The target was a phage tail assembly protein.

Target sequence: METIKLFQPITVANSTYETLNLRRPKVRDRLAVERMKKTDAEKEITMIANLAEVSTDVIEELDLADYAKVQKVLQDFLEPGPATLD

Starting antibody Fv, numbered sequentially along each chain: VH: QITLKESGPTLVKPTQTLTLTCTVSGFSLSSYYLNWIRQPPGKALEWLGVILLYGITAYNAAFMSRLTITKDNSKNQVVLTMNNMDPVDTATYYCARADIGTISFAFDYWGQGTLVTVSS VL: DIQMTQSPSSLSASVGDRVTITCKASQDIEDALAWYQQKPGKAPKLLIYDASTRETGVPDRFSGSGYGTDFTFTISSLQPEDIATYFCQQGIVFPLTFGQGTKLEIK

In silico complex, binder last:
């Protein structure tokens, strides 16, 4: 589980979000979105929403820089490796 | 070997549309963010915008009414289109990649840049 | 937008000197700061990211520090090839923004 702090907190349906907590994806998470007839962006938004246990509305309301931050965490879950040195 | 190269016209007349292409090699556009950044002669760098992994874009508000960034992952190309060019838009235009393995945006590889002059 | 203000705008130093450049952000950017070297006619080169992490292949004499709004870039022993303009950049809030640059010259 990774906790992601939002630089721009958001409010959706009277709930304020200052962080998102993403669990690591399982094979069923990928299968659930791969069967959808949606764009790759919409599939990613849905997957993130499922991993964070929030509605897709929450992900769609993110500031774009915060969305990029979430996307980086998701990519790290899918491609973890010791060769990434920073 | 990681490379980025900007190509397109170097002279544009006022009101015309600029189209620049960034061709990349040595990495996948499906795994890195591509940015456009410009530098007017003798001035600071200005970030223009970014295209994210699945095509969502973010633009600098100062330019967003005139600016479009698109990409084609299969061609290793990112395209900047900037409408209604003005002499103040004369600058060196760079494409640069952001490493997705870091929390913040930093540009680890840059193209050589292309000077675009806007004049009659 | 987050303004990035560098100080000084230019400086002149001798080979072997310790050089210090500062960068101030107009709001808290945590450690999301990068430093670049730009030589005339060339693209910027990334030296430091995340305020203090050296990019691969960058000599040990280059270092960075800071958190929040106040950041420092240091060249511990200036070399002739270090003549360049140096820029800071915040990497956390769109639009991404750069400092105006510090021109470094050798006496």
């Amino acid at each position: 589980m990774e906790t992601i702090k939002l630089f721009q907190p958001i409010t959706v349906a009277n709930s304020t979000y200052e962080t998102l907590n993403l669990r690591r994806p399982k094979v069923r998470d990928r299968l659930a979105v791969e069967r959808m007839k949606k764009t790759d962006a919409e599939k990613e938004i849905t997957m993130i929403a499922n991993l964070a246990e929030v509605s897709t509305d929450v992900i769609e309301e993110l500031d774009l820089a915060d969305y990029a931050k979430v996307q980086k965490v998701l990519q790290d879950f899918l491609e973890p490796g010791p060769a990434t040195l920073d | 070997q990681i490379t980025l190269k900007e190509s397109g016209p170097t002279l544009v007349k006022p009101t015309q549309t600029l189209t620049l292409t960034c061709t990349v090699s040595g990495f996948s556009l499906s795994s890195y963010y591509l940015n456009w950044i410009r530098q007017p002669p003798g001035k600071a760098l200005e970030w223009l915008g970014v295209i994210l992994l699945y095509g969502i874009t973010a633009y600098n508000a100062a330019f967003m009414s005139r600016l479009t960034i698109t990409k084609d992952n299969s061609k290793n190309q990112v395209v900047l289109t900037m409408n209604n060019m003005d002499p103040v838009d004369t600058a060196t235009y760079y494409c640069a990649r952001a490493d997705i393995g870091t929390i913040s945006f930093a540009f680890d590889y840059w193209g050589q840049g292309t000077l675009v002059t806007v004049s009659s | 937008d987050i303004q990035m203000t560098q100080s000084p705008s230019s400086l002149s130093a001798s080979v072997g000197d310790r050089v210090t450049i500062t960068c101030k952000a107009s709001q808290d950017i945590e450690d999301a700061l990068a430093w670049y070297q730009q030589k005339p006619g060339k693209a910027p080169k990334l030296l430091i990211y995340d305020a203090s992490t050296r990019e691969t292949g960058v000599p040990d004499r280059f270092s960075g520090s800071g958190y929040g709004t106040d950041f420092t870039f240091t060249i511990s022993s200036l070399q002739p090839e270090d003549i360049a303009t140096y820029f800071c950049q915040q990497g956390i809030v769109f639009p991404l923004t750069f400092g105006q640059g510090t021109k470094l010259e050798i006496k």

All structures and effects on binding described here were computational predictions, not measurements.

The first mutant changed heavy serine 31 to arginine, at a CDR-H1 position with no consistent target contact. Computed against the parent, the best design so far, the change was flat for binding. The arginine formed a salt bridge with target Glu79, perhaps too exposed to water to add much, and was not kept.

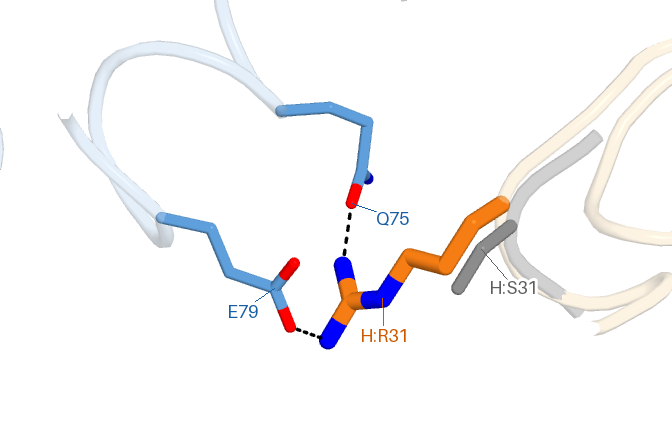
Heavy serine 31 (gray) to arginine (orange), with target Gln75 and Glu79 in blue. These views use one predicted model apiece and draw its polar contacts as dashes; the text follows the consensus of the predictions, so the two can differ.

Neighboring heavy Ser30, also without a stable contact, was changed to threonine. According to the prediction, this made the binder worse at holding the target. The complex could not be placed reliably, so contacts offered no explanation for the cost of an added methyl group.

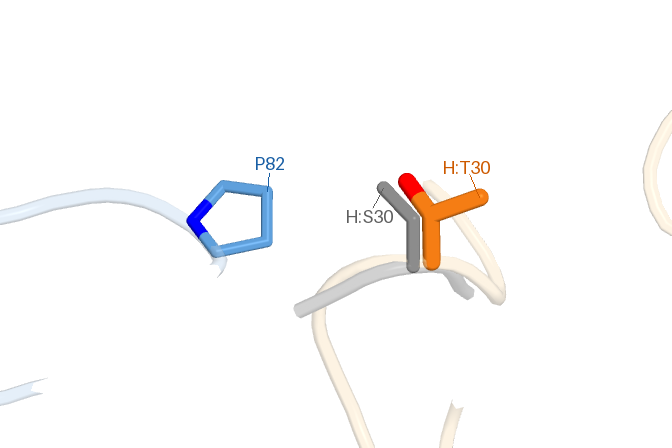
Heavy serine 30 to threonine, with target Pro82.

In CDR-H3, heavy phenylalanine 105, which rested on target Ala68, was changed to tyrosine. Bearing this change, the binder was predicted to bind far less strongly. No dependable structure emerged, but the ring may have occupied a snug, nonpolar site with no room or partner for a hydroxyl.

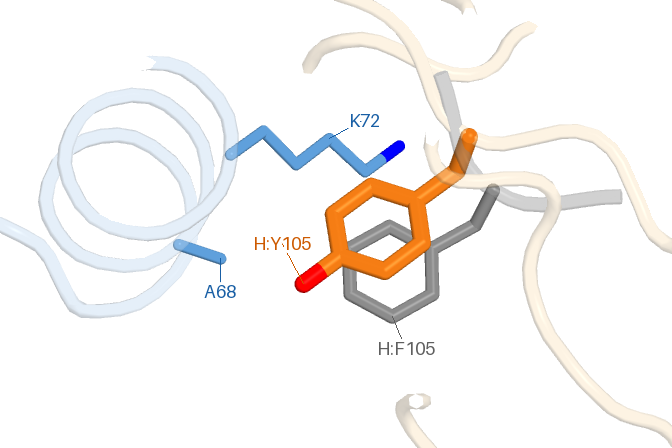
Heavy phenylalanine 105 to tyrosine, with target Ala68 and Lys72.

Heavy aspartate 99, a CDR-H3 residue that only grazed target Lys72, was changed to asparagine. Relative to the parent, computed binding was about level, and the aspartate stayed. Asparagine made the same marginal contact, suggesting that the negative charge had contributed little despite the nearby lysine.

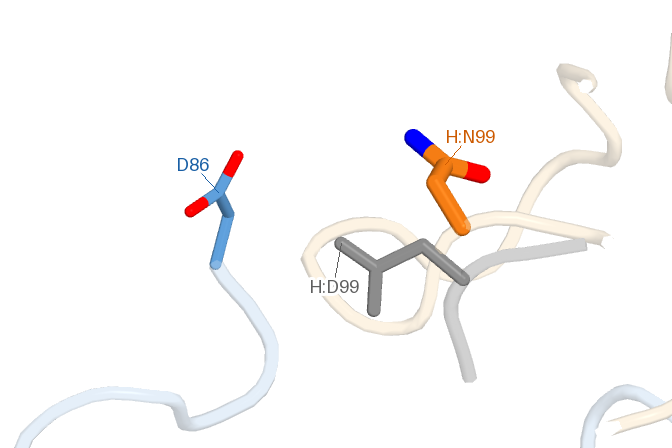
Heavy aspartate 99 to asparagine, with target Asp86.

A double mutant combined light tyrosine 49 to lysine with light isoleucine 92 to proline. The framework tyrosine had no regular target contact, whereas the CDR-L3 isoleucine lay against target Phe7. The prediction made this binder far worse at holding the target and left its position uncertain. Proline could have distorted the loop, or lysine could have unsettled the framework beside the binding site.

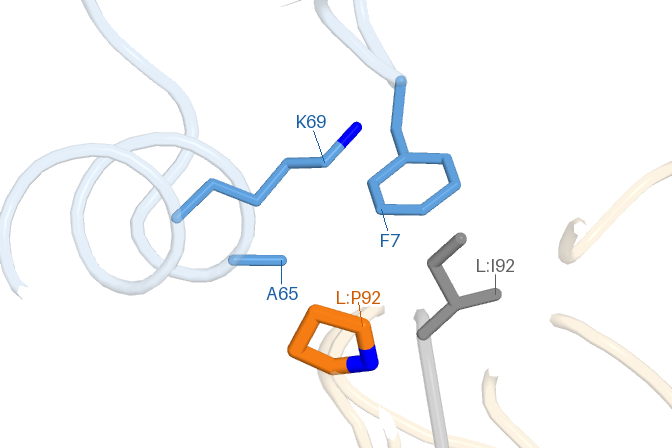
Light isoleucine 92 to proline, with target Phe7, Ala65 and Lys69.

Heavy tyrosine 33 in CDR-H1 was changed to phenylalanine. The tyrosine had packed against target Ala68, Gln71 and Lys72, hydrogen bonding to Gln71 and the Ala68 backbone. With phenylalanine, the binder was predicted to bind more strongly, and it became the parent. The ring kept its packing without the hydrogen bonds, which had probably not repaid the cost of stripping water from the hydroxyl.

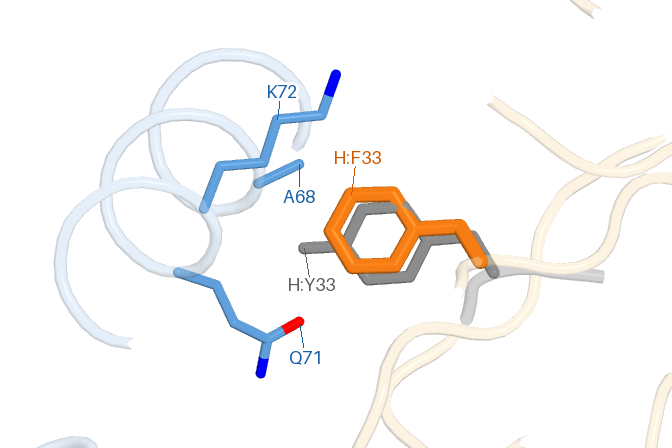
Heavy tyrosine 33 to phenylalanine, with target Ala68, Gln71 and Lys72.

Heavy isoleucine 100, which lay against target Lys72 from CDR-H3, was changed to methionine. Computed against the parent, this was strongly positive for binding and was carried forward. Methionine met the same lysine, while heavy Phe105 gained packing against target Ala65 and Lys69. The flexible, unbranched side chain may have let the loop settle more closely onto the target helix.

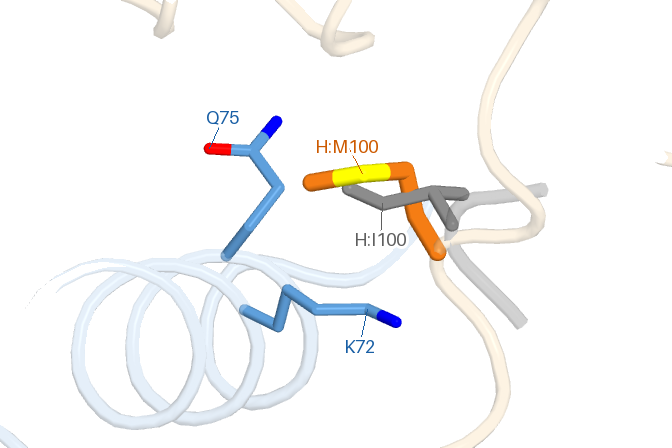
Heavy isoleucine 100 to methionine, with target Lys72 and Gln75.

The next mutant paired heavy isoleucine 56 to phenylalanine in CDR-H2 with light phenylalanine 94 to glutamine in CDR-L3. The isoleucine had touched target Ala41 and Tyr67, and light Phe94 had covered target Leu64 and Ala65. According to the prediction, the pair made the binder much worse at holding the target. Heavy Phe56 met target Leu64 and Tyr67, while light Gln94 retained only Ala65. Heavy Leu52 lost target Tyr67, and backbone hydrogen bonds from heavy Leu53 to target Gln71 and heavy Asp99 to target Lys72 disappeared. Added bulk, lost nonpolar cover or both may have shifted the interface.

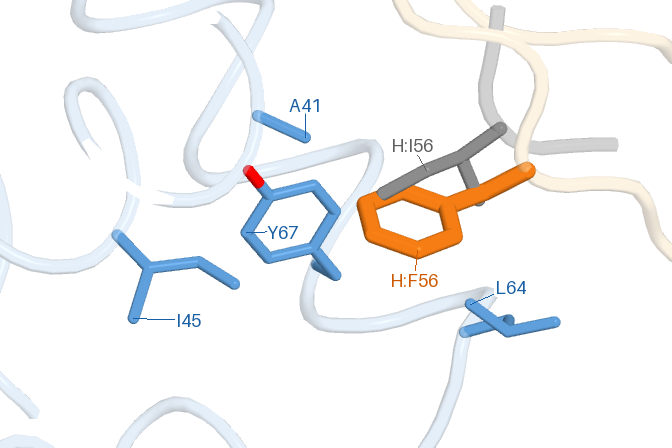
Heavy isoleucine 56 to phenylalanine, with target Ala41, Ile45, Leu64 and Tyr67.

Heavy alanine 58, a CDR-H2 residue touching target Leu64, was changed to phenylalanine. Bearing the ring, the binder was expected to bind far less strongly. The modelled arrangement was unreliable, but a space suited to a methyl group probably could not accept so large a side chain.

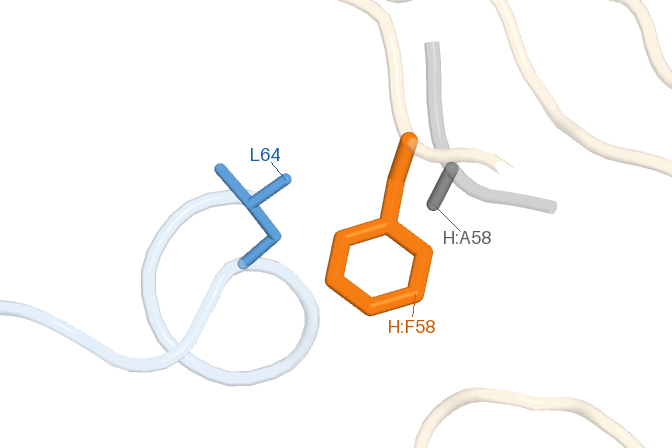
Heavy alanine 58 to phenylalanine, with target Leu64.

Heavy phenylalanine 33 to proline was combined with light phenylalanine 94 to methionine. The former ring had contacted target Ala68, Gln71 and Lys72, and the latter target Leu64 and Ala65. Against the parent, the computed effect was strongly negative, with no trustworthy structure. Losing aromatic packing at either site, or constraining CDR-H1 with proline, could have been responsible.

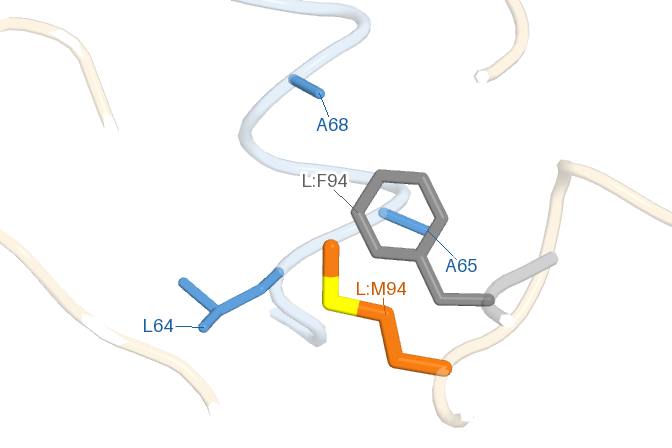
Light phenylalanine 94 to methionine, with target Leu64, Ala65 and Ala68.

Heavy serine 31 to arginine recurred, now in a parent whose serine hydrogen bonded to target Gln75. The prediction left the binder no better or worse at holding the target, and serine was retained. Arginine instead packed against target Glu79 and formed a salt bridge with it, apparently an even trade.

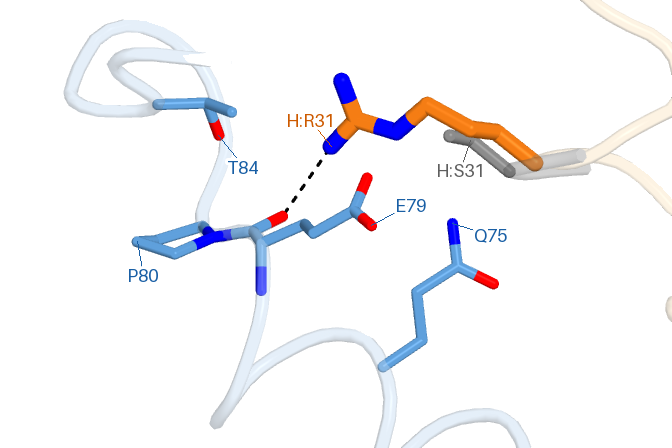
Heavy serine 31 to arginine, with target Gln75, Glu79, Pro80 and Thr84.

Within CDR-H2, heavy leucine 52 to isoleucine accompanied heavy isoleucine 56 to glutamine. Both original residues had touched target Tyr67, with the leucine also reaching target Ala68 and the isoleucine target Ala41. With these changes, the binder was predicted to bind much less strongly. Heavy Ile52 kept the leucine's partners and added target Gln71, but heavy Gln56 only skimmed the surface. Weaker nonpolar packing at heavy position 56 was a plausible cause, although neither change was isolated.

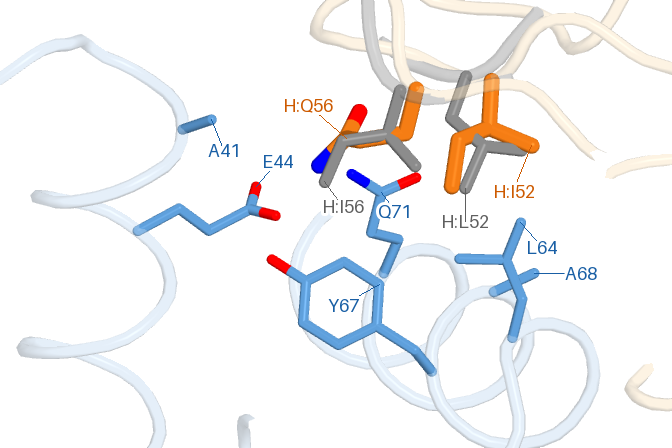
Heavy leucine 52 to isoleucine and isoleucine 56 to glutamine, with target residues including Ala41, Tyr67, Ala68 and Gln71.

Another mutant changed heavy isoleucine 56 to threonine and heavy isoleucine 103 to leucine. The first had lain against target Ala41 and Tyr67, and the second, in CDR-H3, against target Lys69. Computed against the parent, the pair was negative for binding. Leucine preserved the lysine contact, whereas threonine lost target Tyr67 and merely brushed Ala41 and Leu64, perhaps being too small and polar for this patch.

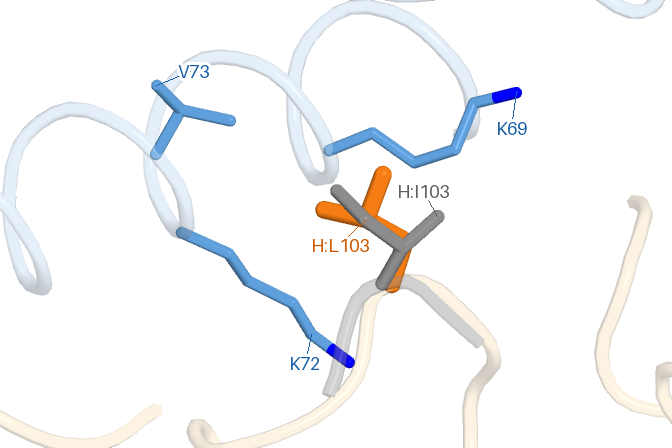
Heavy isoleucine 103 to leucine, with target Lys69, Lys72 and Val73.

Heavy phenylalanine 33, seated against target Ala68, Gln71 and Lys72, was changed to threonine. According to the prediction, the binder became far worse at holding the target. Its placement was uncertain, but a short polar side chain presumably could not fill the space that either aromatic ring had occupied.

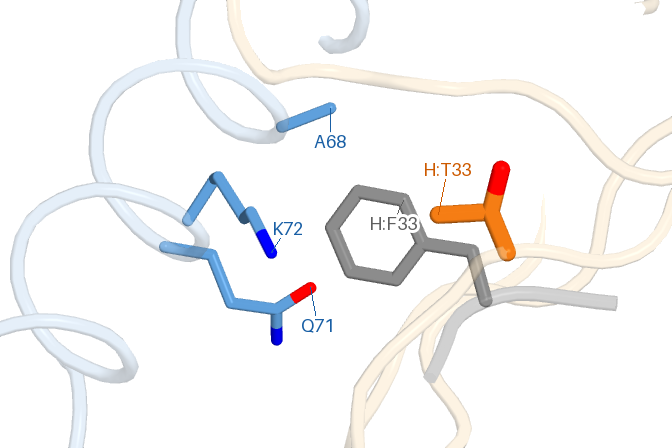
Heavy phenylalanine 33 to threonine, with target Ala68, Gln71 and Lys72.

Heavy aspartate 99 to asparagine returned alongside light valine 93 to threonine. In this parent, the aspartate made a backbone hydrogen bond with target Lys72, and the CDR-L3 valine touched target Phe7. Bearing both changes, the binder was predicted to bind more strongly and became the parent. Both contacts persisted, light Ile92 gained a backbone hydrogen bond with target Lys69, and heavy Ile56 lost target Ala41. A small adjustment of CDR-L3 may have helped, but asparagine alone had been neutral in a different parent, so threonine could not take sole credit.

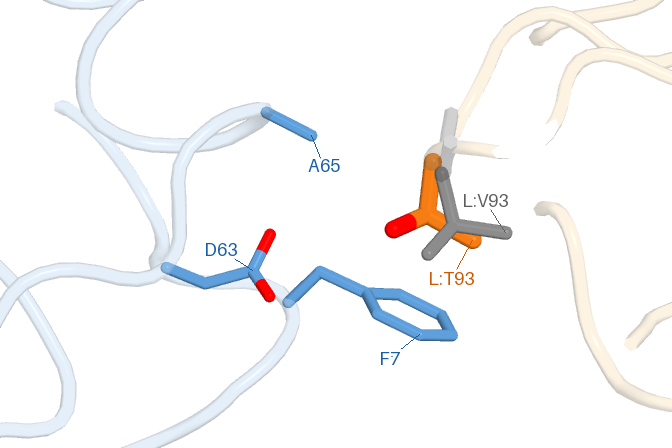
Light valine 93 to threonine, with target Phe7, Asp63 and Ala65.

Heavy serine 30 to threonine was then paired with heavy isoleucine 103 to asparagine. The serine had grazed target Gln75, and the isoleucine had rested on target Lys69. Relative to the parent, the computed effect was negative. Threonine remained marginal, asparagine left target Lys69 and scarcely reached Lys72, and light Ile92 lost its backbone hydrogen bond. Asparagine probably suited the lysine's hydrocarbon stem poorly, although the threonine change had already been unfavorable alone.

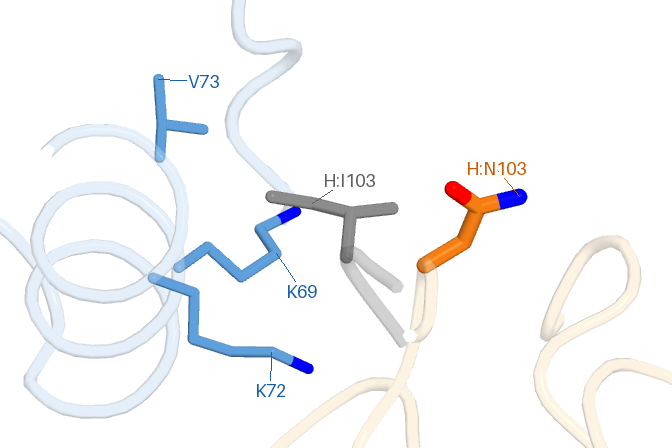
Heavy isoleucine 103 to asparagine, with target Lys69, Lys72 and Val73.

Heavy isoleucine 103 to leucine was combined with light glutamate 30 to aspartate. The isoleucine had contacted target Lys69, and the CDR-L1 glutamate had formed a salt bridge with target Lys5. The prediction made the binder about equally good at holding the target, and neither change was kept. Both interactions survived, consistent with the conserved chemistry. This apparent tolerance of leucine pointed to heavy Thr56 as the likelier liability in their earlier pairing.

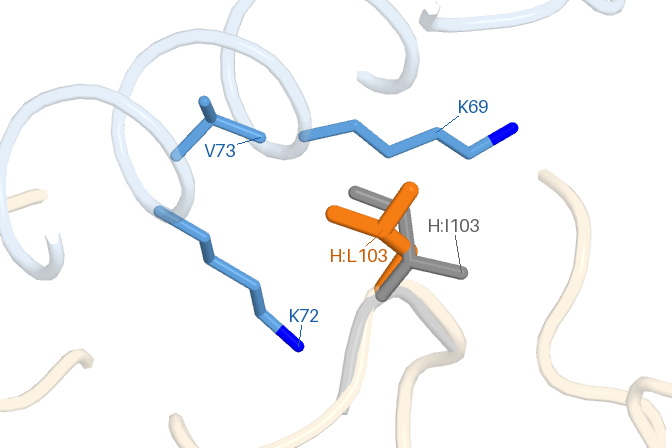
Heavy isoleucine 103 to leucine, with target Lys69, Lys72 and Val73.

In CDR-H2, heavy leucine 53 to threonine accompanied heavy alanine 58 to phenylalanine. The leucine had packed against target Gln71 and Gln75, with a backbone hydrogen bond to Gln71, and the alanine had touched target Leu64. With this pair, the binder was predicted to bind far less strongly. Threonine packed against and hydrogen bonded to target Gln75 but lost Gln71, while phenylalanine stayed on target Leu64. Heavy Leu52 and Met100 gained target Gln71 and Gln75, respectively, but heavy Tyr54 lost target Asp40 and Ala41. The bulky phenylalanine, already damaging alone, may have displaced the loop.

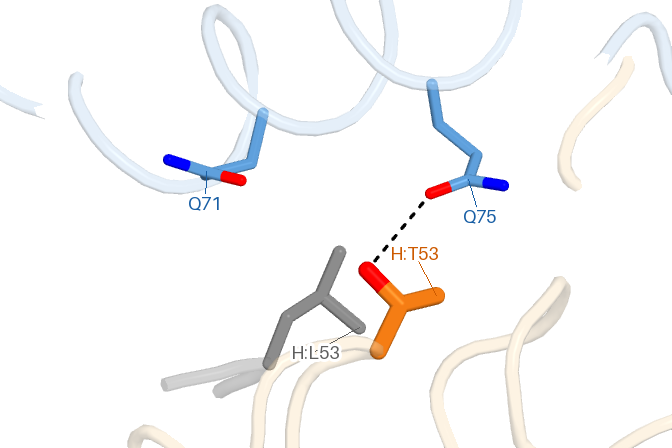
Heavy leucine 53 to threonine, with target Gln71 and Gln75.

The best design overall carried heavy tyrosine 33 to phenylalanine, heavy aspartate 99 to asparagine, heavy isoleucine 100 to methionine and light valine 93 to threonine. Its interface was modelled with confidence, and its predicted binding was far better than that of the starting design.

Final sequence: VH: QITLKESGPTLVKPTQTLTLTCTVSGFSLSSYFLNWIRQPPGKALEWLGVILLYGITAYNAAFMSRLTITKDNSKNQVVLTMNNMDPVDTATYYCARANMGTISFAFDYWGQGTLVTVSS VL: DIQMTQSPSSLSASVGDRVTITCKASQDIEDALAWYQQKPGKAPKLLIYDASTRETGVPDRFSGSGYGTDFTFTISSLQPEDIATYFCQQGITFPLTFGQGTKLEIK

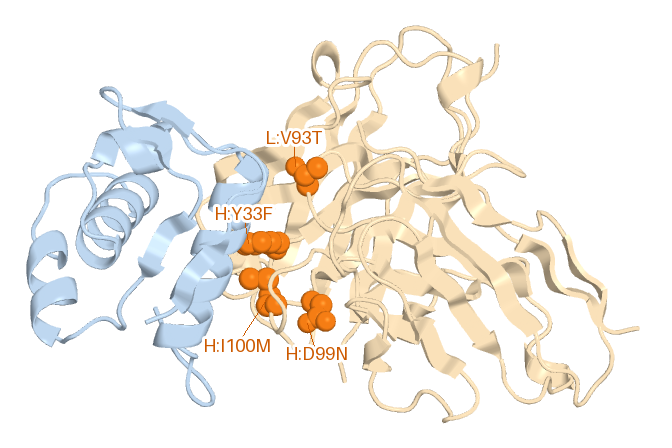
The final complex, with the target in pale blue, the binder in pale orange and the changed side chains as orange spheres.

The predictions favored close nonpolar packing along the target's helical stretch from Leu64 to Gln75. Around target Ala68, heavy positions 33 and 105 both preferred phenylalanine to tyrosine. Target Lys72 was held by backbone hydrogen bonds with heavy Asn99, Thr102 and Ser104, and by packing from heavy position 100, where flexible methionine surpassed isoleucine. Beside target Lys69, heavy position 103 appeared to accept either isoleucine or leucine.

Around this center, the favored design kept aliphatic heavy Leu52 and Ile56 on target Tyr67, heavy Leu53 on target Gln71 and Gln75, and heavy Tyr54 on target Asp40, Ala41 and Glu44. Small heavy Ala58 and aromatic light Phe94 covered target Leu64, light Ile92 and Thr93 met target Phe7, and either acidic residue at light position 30 paired with target Lys5.

The predictions argued against a hydroxyl on the central rings, loss of the ring at heavy position 33, bulk at heavy position 58 and threonine at heavy position 30. With less certainty, because the changes came in pairs, they also disfavored polar residues at heavy positions 56 and 103, proline in the contact loops and replacement of light Phe94. An added salt bridge to target Glu79 brought no predicted gain, whereas the largest gain came with closer packing at the center.